Designing a minibinder against a Planctomycetia monooxygenase

The target is the antibiotic biosynthesis monooxygenase from Planctomycetia.

Target sequence: MKINRRTLLASGTALAGLSYLGGGLQAGGAETATVPADAIILTAMVKAKTGQEEAVKKALMSMVEPTRQEPGCLCYNLHQSKSAPTNFMFYEQWASKKALDAHGKTPHMKALGGKLKGKTDKGGGVVFYELLE

Starting binder sequence: EEYFEDAEDVLDYILEDRDIENIDDISYEYDEENNSYTFYLDMEDNGYRIKLQYSEDGSTVEFYIYMYFGDDDDGPAIAMGLGTYKVKKQ

Predicted structure:
């Protein structure tokens, strides 16, 4: 491997912001007044290979409850397309960039790759949104 | 407050901060028009795609970290991180 690692100053003193409301909000029903103005809103689509829909569904379902327990997770909902059952979509809201960053370091996120290996198809992706209301 | 020399320094920090090890291959693309780097990290069970988008004045970089699960770079991805760092102007 040609890339040389270098020692860097850690930025680990930045934690979840003080603007978070306590973790009383779970999926659904949230008032807009409790959503920070700089909330991170995104969709993540995963396409299962034909015949792998149930295996992929199970792997993605394993993410839902652990992710909802993370500090700064405002919304984490998994959907399956009715017309194309190979197509799954997470709708996600995060209180801050730091909350999404911490999500990427969780054990359940790190385990997801192995659970999906060989079972997914092209055409998925992540899209970030700005709330317009 | 963190300052980085260039995109490689930012990549090195992200890899260390996330304890990403055992990388089989790293490749990248640079988009001159948008002044952005996309790094593709291949690993045994998954991969990472790390996009670094420089600001117009070149003083900051916004990073996007994705995990992908296919053999192709255009496979499905899950968002794993988003943030901004200060960099030495390029």
């Amino acid at each position: 491997m040609k890339i040389n690692r270098r020692t860097l100053l850690a930025s680990g003193t930045a934690l979840a912001g003080l603007s978070y409301l306590g973790g009383g909000l779970q999926a659904g029903g949230a008032e807009t007044a409790t959503v920070p103005a700089d909330a991170i809103i995104l969709t993540a689509m995963v396409k299962a290979k034909t015949g792998q829909e149930e295996a992929v569904k199970k792997a993605l379902m394993s993410m839902v409850e652990p992710t909802r327990q993370e500090p700064g997770c405002l919304c984490y909902n998994l959907h399956q397309s009715k017309s194309a059952p190979t197509n799954f979509m997470f709708y996600e809201q995060w209180a801050s960039k730091k909350a999404l960053d911490a999500h990427g370091k969780t054990p359940h996120m790190k385990a997801l790759g192995g659970k999906l290996k060989g079972k997914t198809d092209k055409g998925g992706g992540v899209v970030f949104y700005e709330l317009l209301e | 407050e963190e300052y980085f020399e260039d995109a490689e320094d930012v990549l090195d920090y992200i890899l260390e901060d996330r304890d990403i090890e055992n990388i089989d291959d790293i490749s990248y693309e640079y988009d001159e028009e948008n002044n952005s780097y996309t790094f593709y990290l291949d690993m045994e069970d998954n991969g990472y795609r790390i996009k670094l988008q420089y600001s117009e004045d070149g003083s900051t970089v916004e990073f996007y970290i994705y995990m992908y699960f296919g053999d192709d770079d255009d496979g499905p991805a899950i968002a794993m991180g988003l943030g901004t760092y200060k960099v030495k102007k390029q």

However plausible they seem, all structures and binding effects described here are computed predictions, not measurements.

1. Q: What do D9E, A77F and M80L do to the starting binder? A: They come out behind in the prediction, so the starting design remains the parent. Binder A77, on strand 5, grazes target A44, M45, G125 and V126, whereas F77 lies against target D121 and G124 in a shifted pose. L80 keeps the methionine's contacts, and position 9 has no lasting contact either way. The bulky ring may fit poorly, but this round does not isolate it.

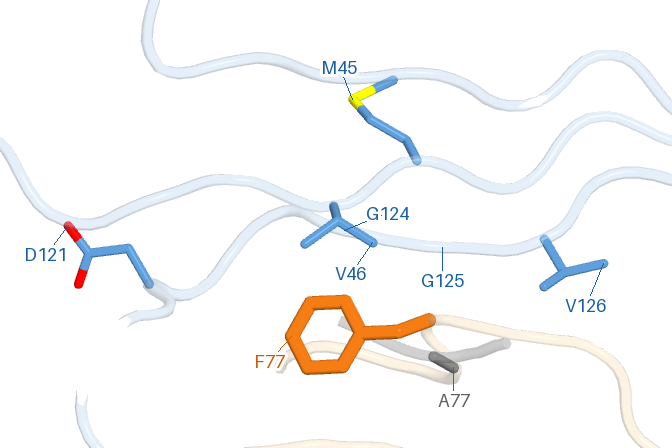
A77F beside target D121 and G124, with the old side chain gray, the new one orange and target residues blue. Here and below, any dashes link polar atoms that lie close in one sampled model; some don't hold up in repeat predictions, and the text doesn't count them.

2. Q: How does the binder fare with D12A and G75D? A: It ranks higher and becomes the parent. Binder G75, in a loop, only brushes target K122 and G124, while D75 hydrogen-bonds to the backbone of target G123. In helix 1, D12A gives up faint contact with target R5 and R6. The new hydrogen bond is a plausible reason for the gain, though either mutation could contribute.

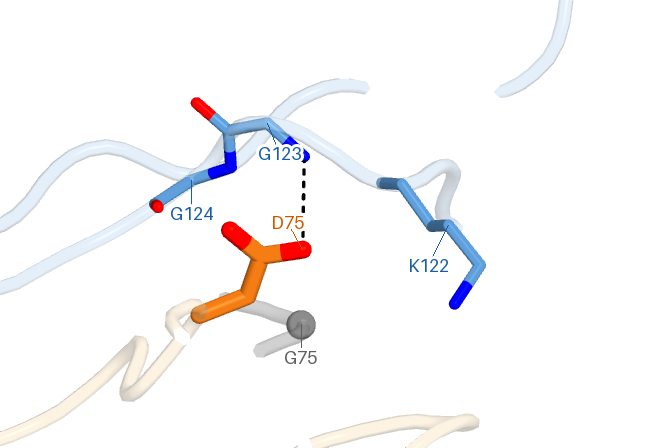
G75D near target K122, G123 and G124, with the old binder overlaid on the new pose.

3. Q: What follows from E29D and E62Q? A: The pair is predicted to be neutral, and the parent stays. Binder E62, on strand 4, forms a salt bridge with target K97, which the uncharged glutamine merely grazes as the pose shifts. Position 29 has no lasting target contact before or after. This suggests that the salt bridge adds little, as is common for charge pairs that compete with water.

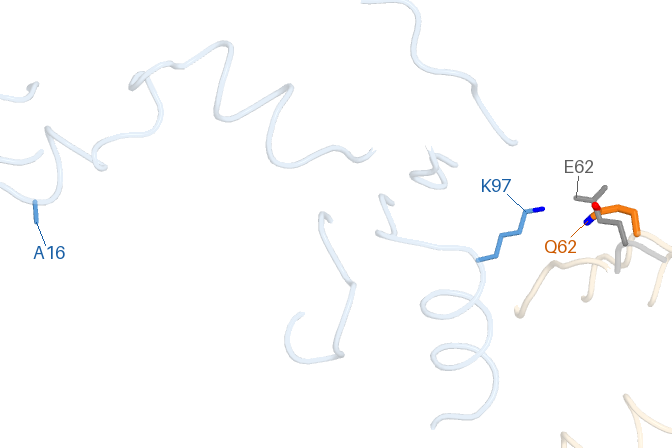
E62Q shown with target A16 and K97.

4. Q: What is the effect of A77K alone? A: It is expected to hurt and is not kept. The binder's alanine sits lightly against target A44, M45, V46, G125 and V126. Lysine gains a hydrogen bond to the backbone of target D121, but the pose moves and binder A79 loses its packing against target L100. A long side chain seems hard to accommodate beside these target strands, even when its tip finds a partner.

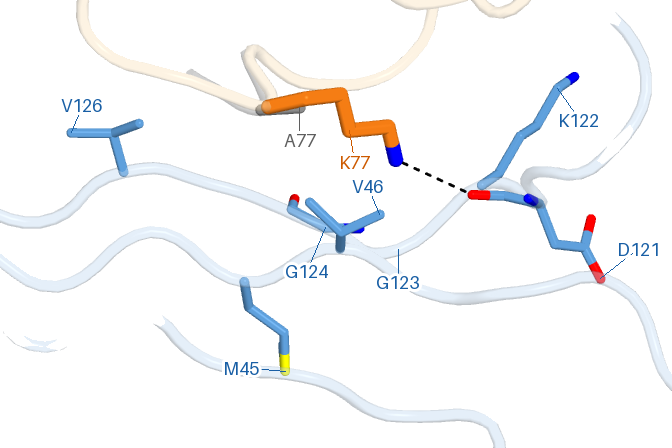
A77K among target M45, V46, D121 and V126.

5. Q: How do the loop mutations E44A and D75M compare with the parent? A: They rank about level with it and are left behind. Binder position 44 skims target K117 with either side chain. M75 trades the hydrogen bond to target G123 for a light touch on G124, while in the shifted pose binder F69 meets target T120 and binder L82 meets target L100. These gains may offset the lost bond.

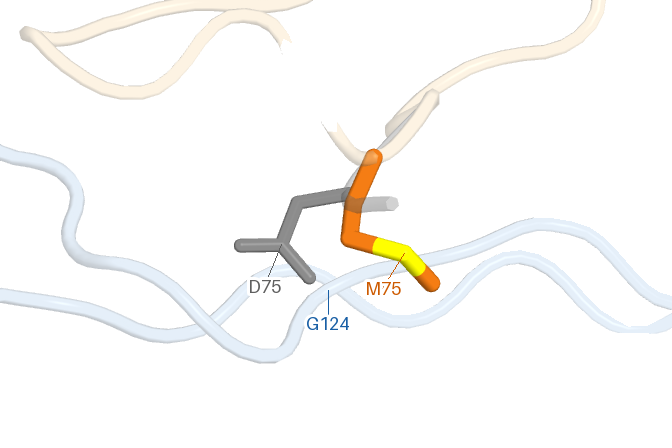
D75M beside target G124, with the old binder overlaid on the new pose.

6. Q: What happens with N34L, I78G and A79P? A: The variant is far less likely to bind, by the model, and is dropped. It cannot be placed reliably on the target. In the parent, binder I78 rests on target M109 and L112, binder A79 rests on target L42, L100 and V126, and N34 has no lasting contact. Glycine removes a hydrophobic side chain and proline removes a backbone hydrogen-bond donor, so together they may disrupt both strand 5 and its packing.

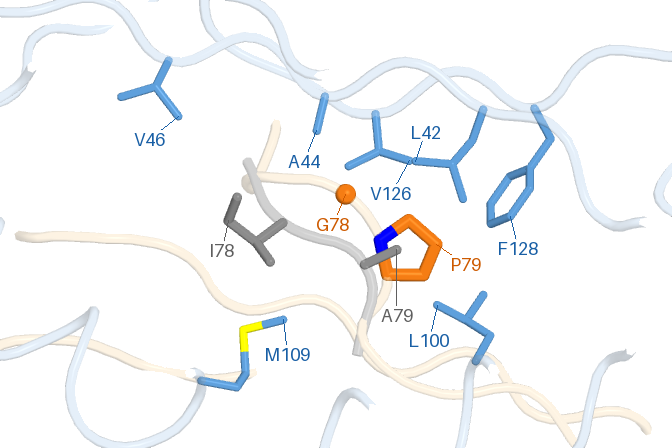
A79P and I78G overlaid on the parent's pose, near target L42, L100, M109 and V126.

7. Q: Where do E62D, D73E and M80A leave the design? A: It comes out far ahead in the prediction, and all three mutations enter the parent. D62 loses the salt bridge to target K97, and E73 loses a glancing contact with target K122. Binder M80 presses on target G104 and M109, whereas A80 just brushes target L100, D101 and G104. The pose shifts, bringing binder F69 against target T120 and binder L82 against target L100. Less bulk at position 80 may let the binder settle against this target helix, although the three mutations share the credit.

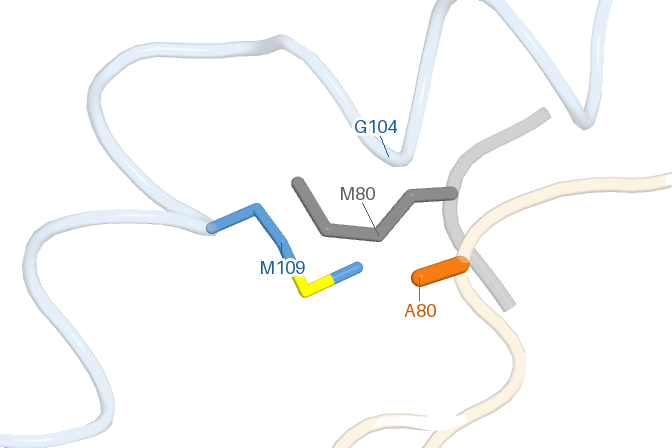
M80A facing target G104 and M109.

8. Q: What do Y28N, Y37L and L82F bring? A: They are predicted to be strongly deleterious, so the parent stands. Binder F82 meets the same target residues as leucine, I40, K97 and L100, but the pose moves and binder F69 loses its packing on target T120. Of the binder's tyrosines, Y28 only grazes target M1 and Y37 has no lasting contact. The contacts explain little here, and replacing two aromatic strand residues might instead disturb the binder's own fold.

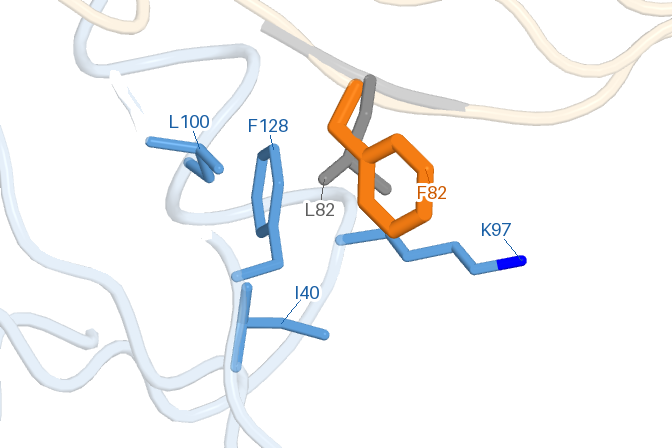
L82F with target I40, K97, L100 and F128.

9. Q: How does the binder respond to D17S and R18I in helix 1? A: It ranks far lower, and neither mutation is kept. In the parent, binder D17 forms a salt bridge with target K105, while binder R18 forms one with target D101, hydrogen-bonds to its backbone and leans on K105. No dependable pose emerges for the variant. Losing this complementary charge pair probably outweighs any relief of repulsion between binder D17 and target D101.

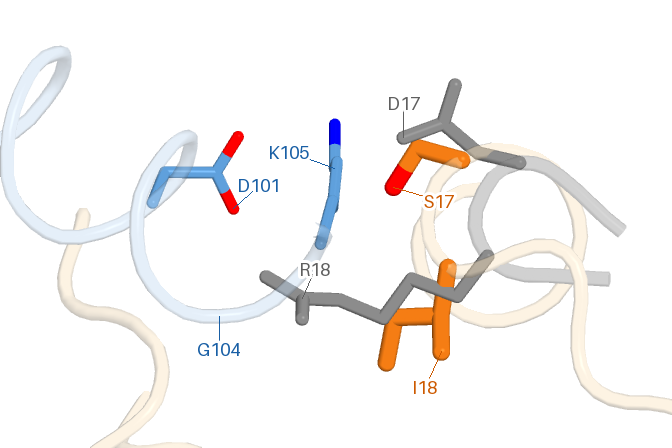
R18I and D17S shown with target D101, G104 and K105.

10. Q: What comes of E8D and E44L? A: They are expected to hurt considerably and are discarded. Binder position 8 has no lasting target contact with either acid, and L44 loses only a light touch on target K117. The pose shifts, but these small contact changes do not explain so large a drop.

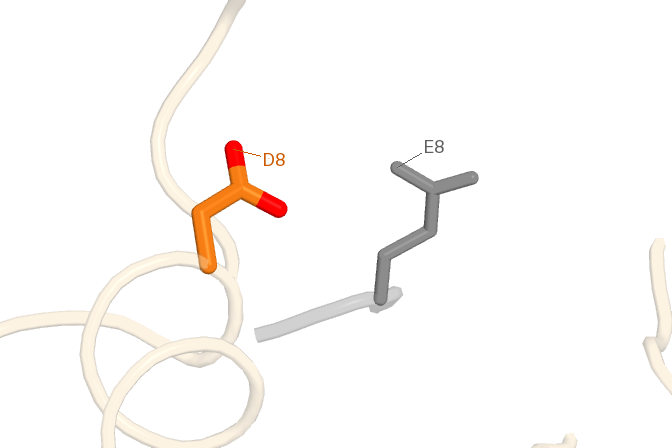
E8D with the old binder overlaid on the new pose and no target residue close enough to draw.

11. Q: How do F4M, A79Q and Y85R perform together? A: The variant comes out behind in the prediction, leaving the parent unchanged. Binder Q79 keeps alanine's packing on target L42 and V126 and adds target L100 and F128. However, M4 loses contact with target S11, and the shifted pose takes binder F63 off target D101. Position 85 has no steady partner either way. A polar amide may suit this hydrophobic patch poorly, though its effect is not isolated.

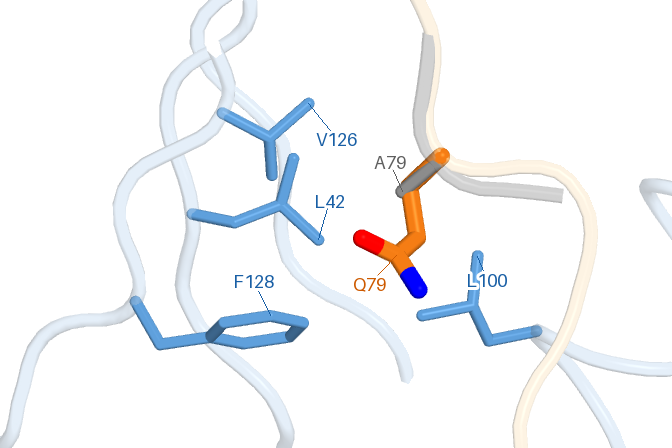
A79Q amid target L42, L100, V126 and F128.

12. Q: What does A77G do on its own? A: It is predicted to be beneficial and joins the parent. Binder A77 has been resting against target V46. Glycine only skims that residue and its surroundings, and the pose adjusts so that binder I78 packs against V46. Removing the methyl group apparently makes room for the larger hydrophobic neighbour, a reading that fits the lower ranks of the phenylalanine and lysine variants at position 77.

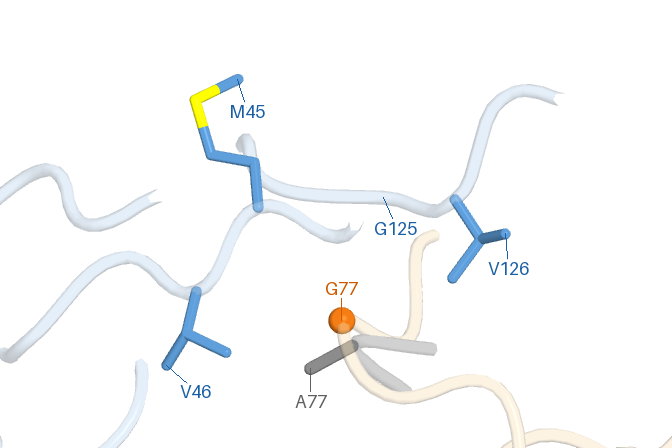
A77G beside target M45, V46, G125 and V126.

13. Q: And what does A80H do on its own? A: By the model, it makes binding much less likely, so alanine stays. Binder H80 turns light touches into packing on target G104 and M109 and hydrogen-bonds to the G104 backbone, while binder F63 loses its packing on target D101. The histidine's contacts resemble those of the earlier methionine and leucine. Bulk here seems to cost more than its local contacts return.

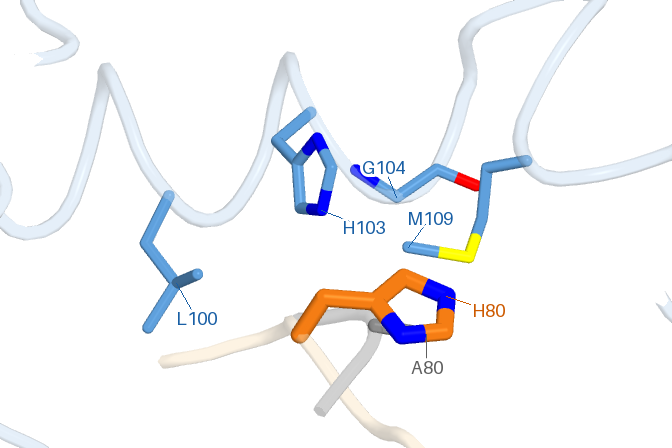
A80H near target L100, H103, G104 and M109.

14. Q: What is the result of D71N, A80S and L82R? A: The combination ranks far lower and is set aside. Binder D71 has a salt bridge with target K49 and a backbone hydrogen bond with target T120, and N71 keeps neither. Binder L82 nestles against target I40, K97 and L100, whereas R82 leaves I40 and L100, reaches target F128 and puts a positive charge beside K97. S80 touches the target as lightly as alanine does. Lost loop contacts and charge repulsion are both plausible causes.

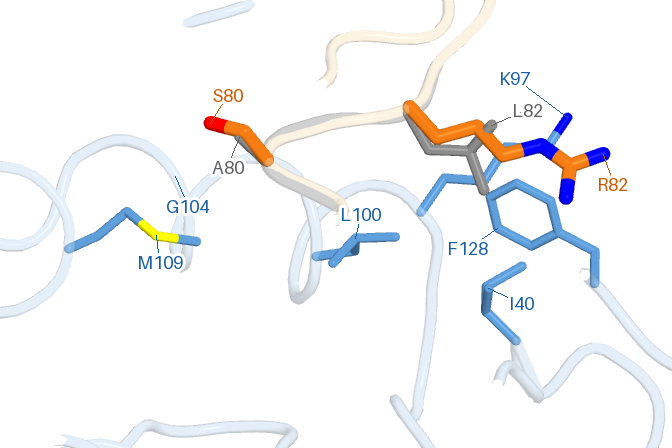
L82R and A80S near target I40, K97, L100 and G104, with the old binder overlaid on the new pose.

15. Q: How does the design fare with R18K and M67A? A: It falls far behind in the prediction, and the parent is retained. Binder K18 preserves arginine's interactions with target D101 and K105 and adds a backbone hydrogen bond to target K110. On strand 4, A67 loses the methionine's packing on target M109. The pose shifts, and the binder's loops lose contacts with target G113 and G118. The missing methionine looks the likelier cause, but neither mutation is tested alone.

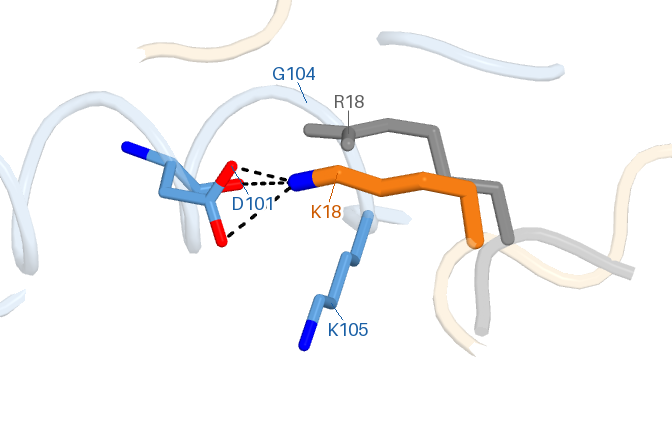
R18K beside target D101, G104 and K105.

16. Q: What happens with D17N, R18A and F69K? A: The set is predicted to be highly deleterious and is not carried forward. The variant has no trustworthy placement, so only the parent's contacts offer clues. The helix mutations remove the charges that pair with target D101 and K105, as in round 9. F69K also puts a charge where the binder's ring lies against target L112, G113, L116 and T120. Either change could account for the drop.

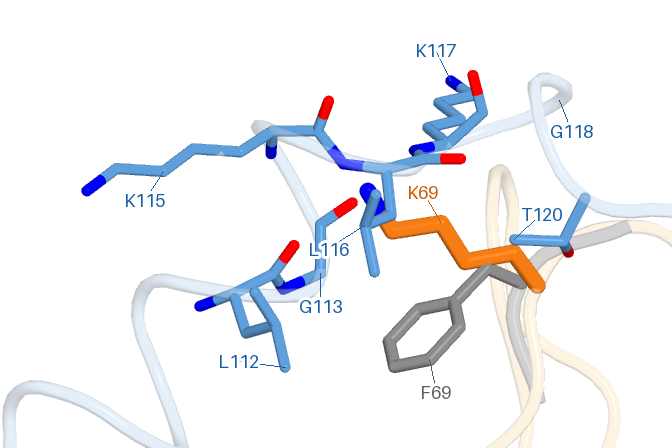
F69K overlaid on the parent's pose, near target L112, G113, L116 and T120.

17. Q: What is the effect of F69V by itself? A: It ranks far lower, and the parent keeps phenylalanine. Binder V69 still packs against target L116 and makes a backbone hydrogen bond to target T120, but it loses the packing on target L112, G113 and T120 and the backbone bond with G118. As the pose shifts, binder D71 also loses its salt bridge to target K49. Hydrophobicity alone seems insufficient, since the short, branched valine cannot span the surface that the ring covers.

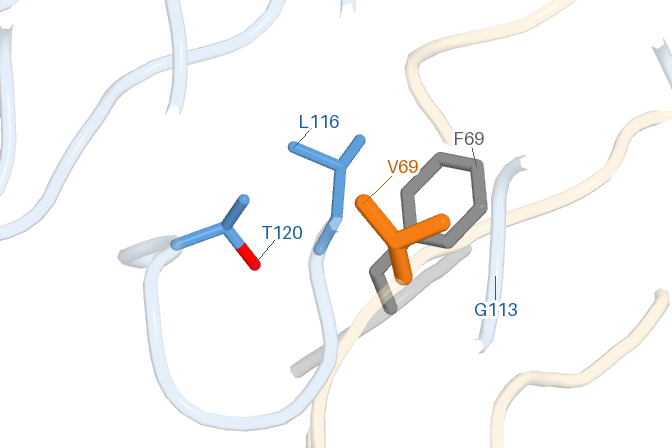
F69V near target G113, L116 and T120, with the old binder overlaid on the new pose.

The best design overall is the parent from round 12, carrying D12A, E62D, D73E, G75D, A77G and M80A. It ranks far higher than the start, and its interface is predicted with confidence.

Final binder sequence: EEYFEDAEDVLAYILEDRDIENIDDISYEYDEENNSYTFYLDMEDNGYRIKLQYSEDGSTVDFYIYMYFGDDEDDPGIAAGLGTYKVKKQ

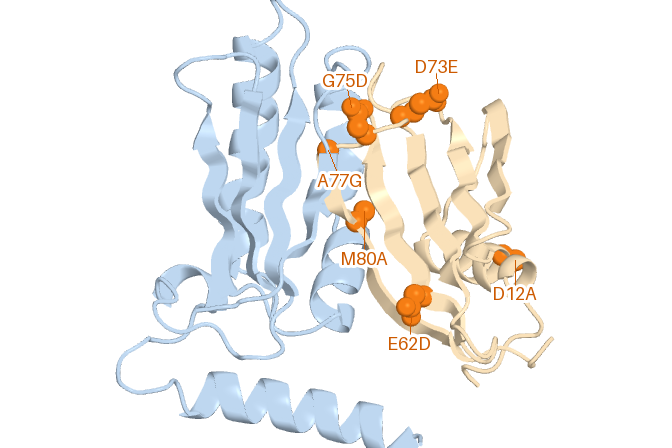
The whole final complex, with the target pale blue, the binder pale orange and side chains that differ from the start as orange spheres.

Against this target, the predictions favor a binder strand that combines hydrophobic packing with very small residues. Binder I78 covers target V46, F90, M109 and L112, binder A79 sits on target L42 and V126, and binder L82 meets target I40, K97 and L100. Glycine at 77 and alanine at 80 appear to let this strand sit close, and single mutations support small size at both. Nearby, the predictions favor a large nonpolar ring at binder position 69, spanning target L112 to T120, and probably a long hydrophobic side chain at 67, against target M109.

Around that packing, the favored designs match the target's charges, with binder D17 and R18 opposite target K105 and D101, and binder D71 opposite target K49. The evidence for these pairs comes from combined mutations. Binder D75 adds a hydrogen bond to target G123 but seems replaceable, and the salt bridge from position 62 to target K97 appears dispensable.

The predictions disfavor bulk at binder positions 77 and 80, even when it adds a hydrogen bond, and a small side chain at 69. With less certainty about the individual causes, they also disfavor glycine at 78, proline or glutamine at 79, positive charge at 69 or 82, and removal of the charges at 17 and 18.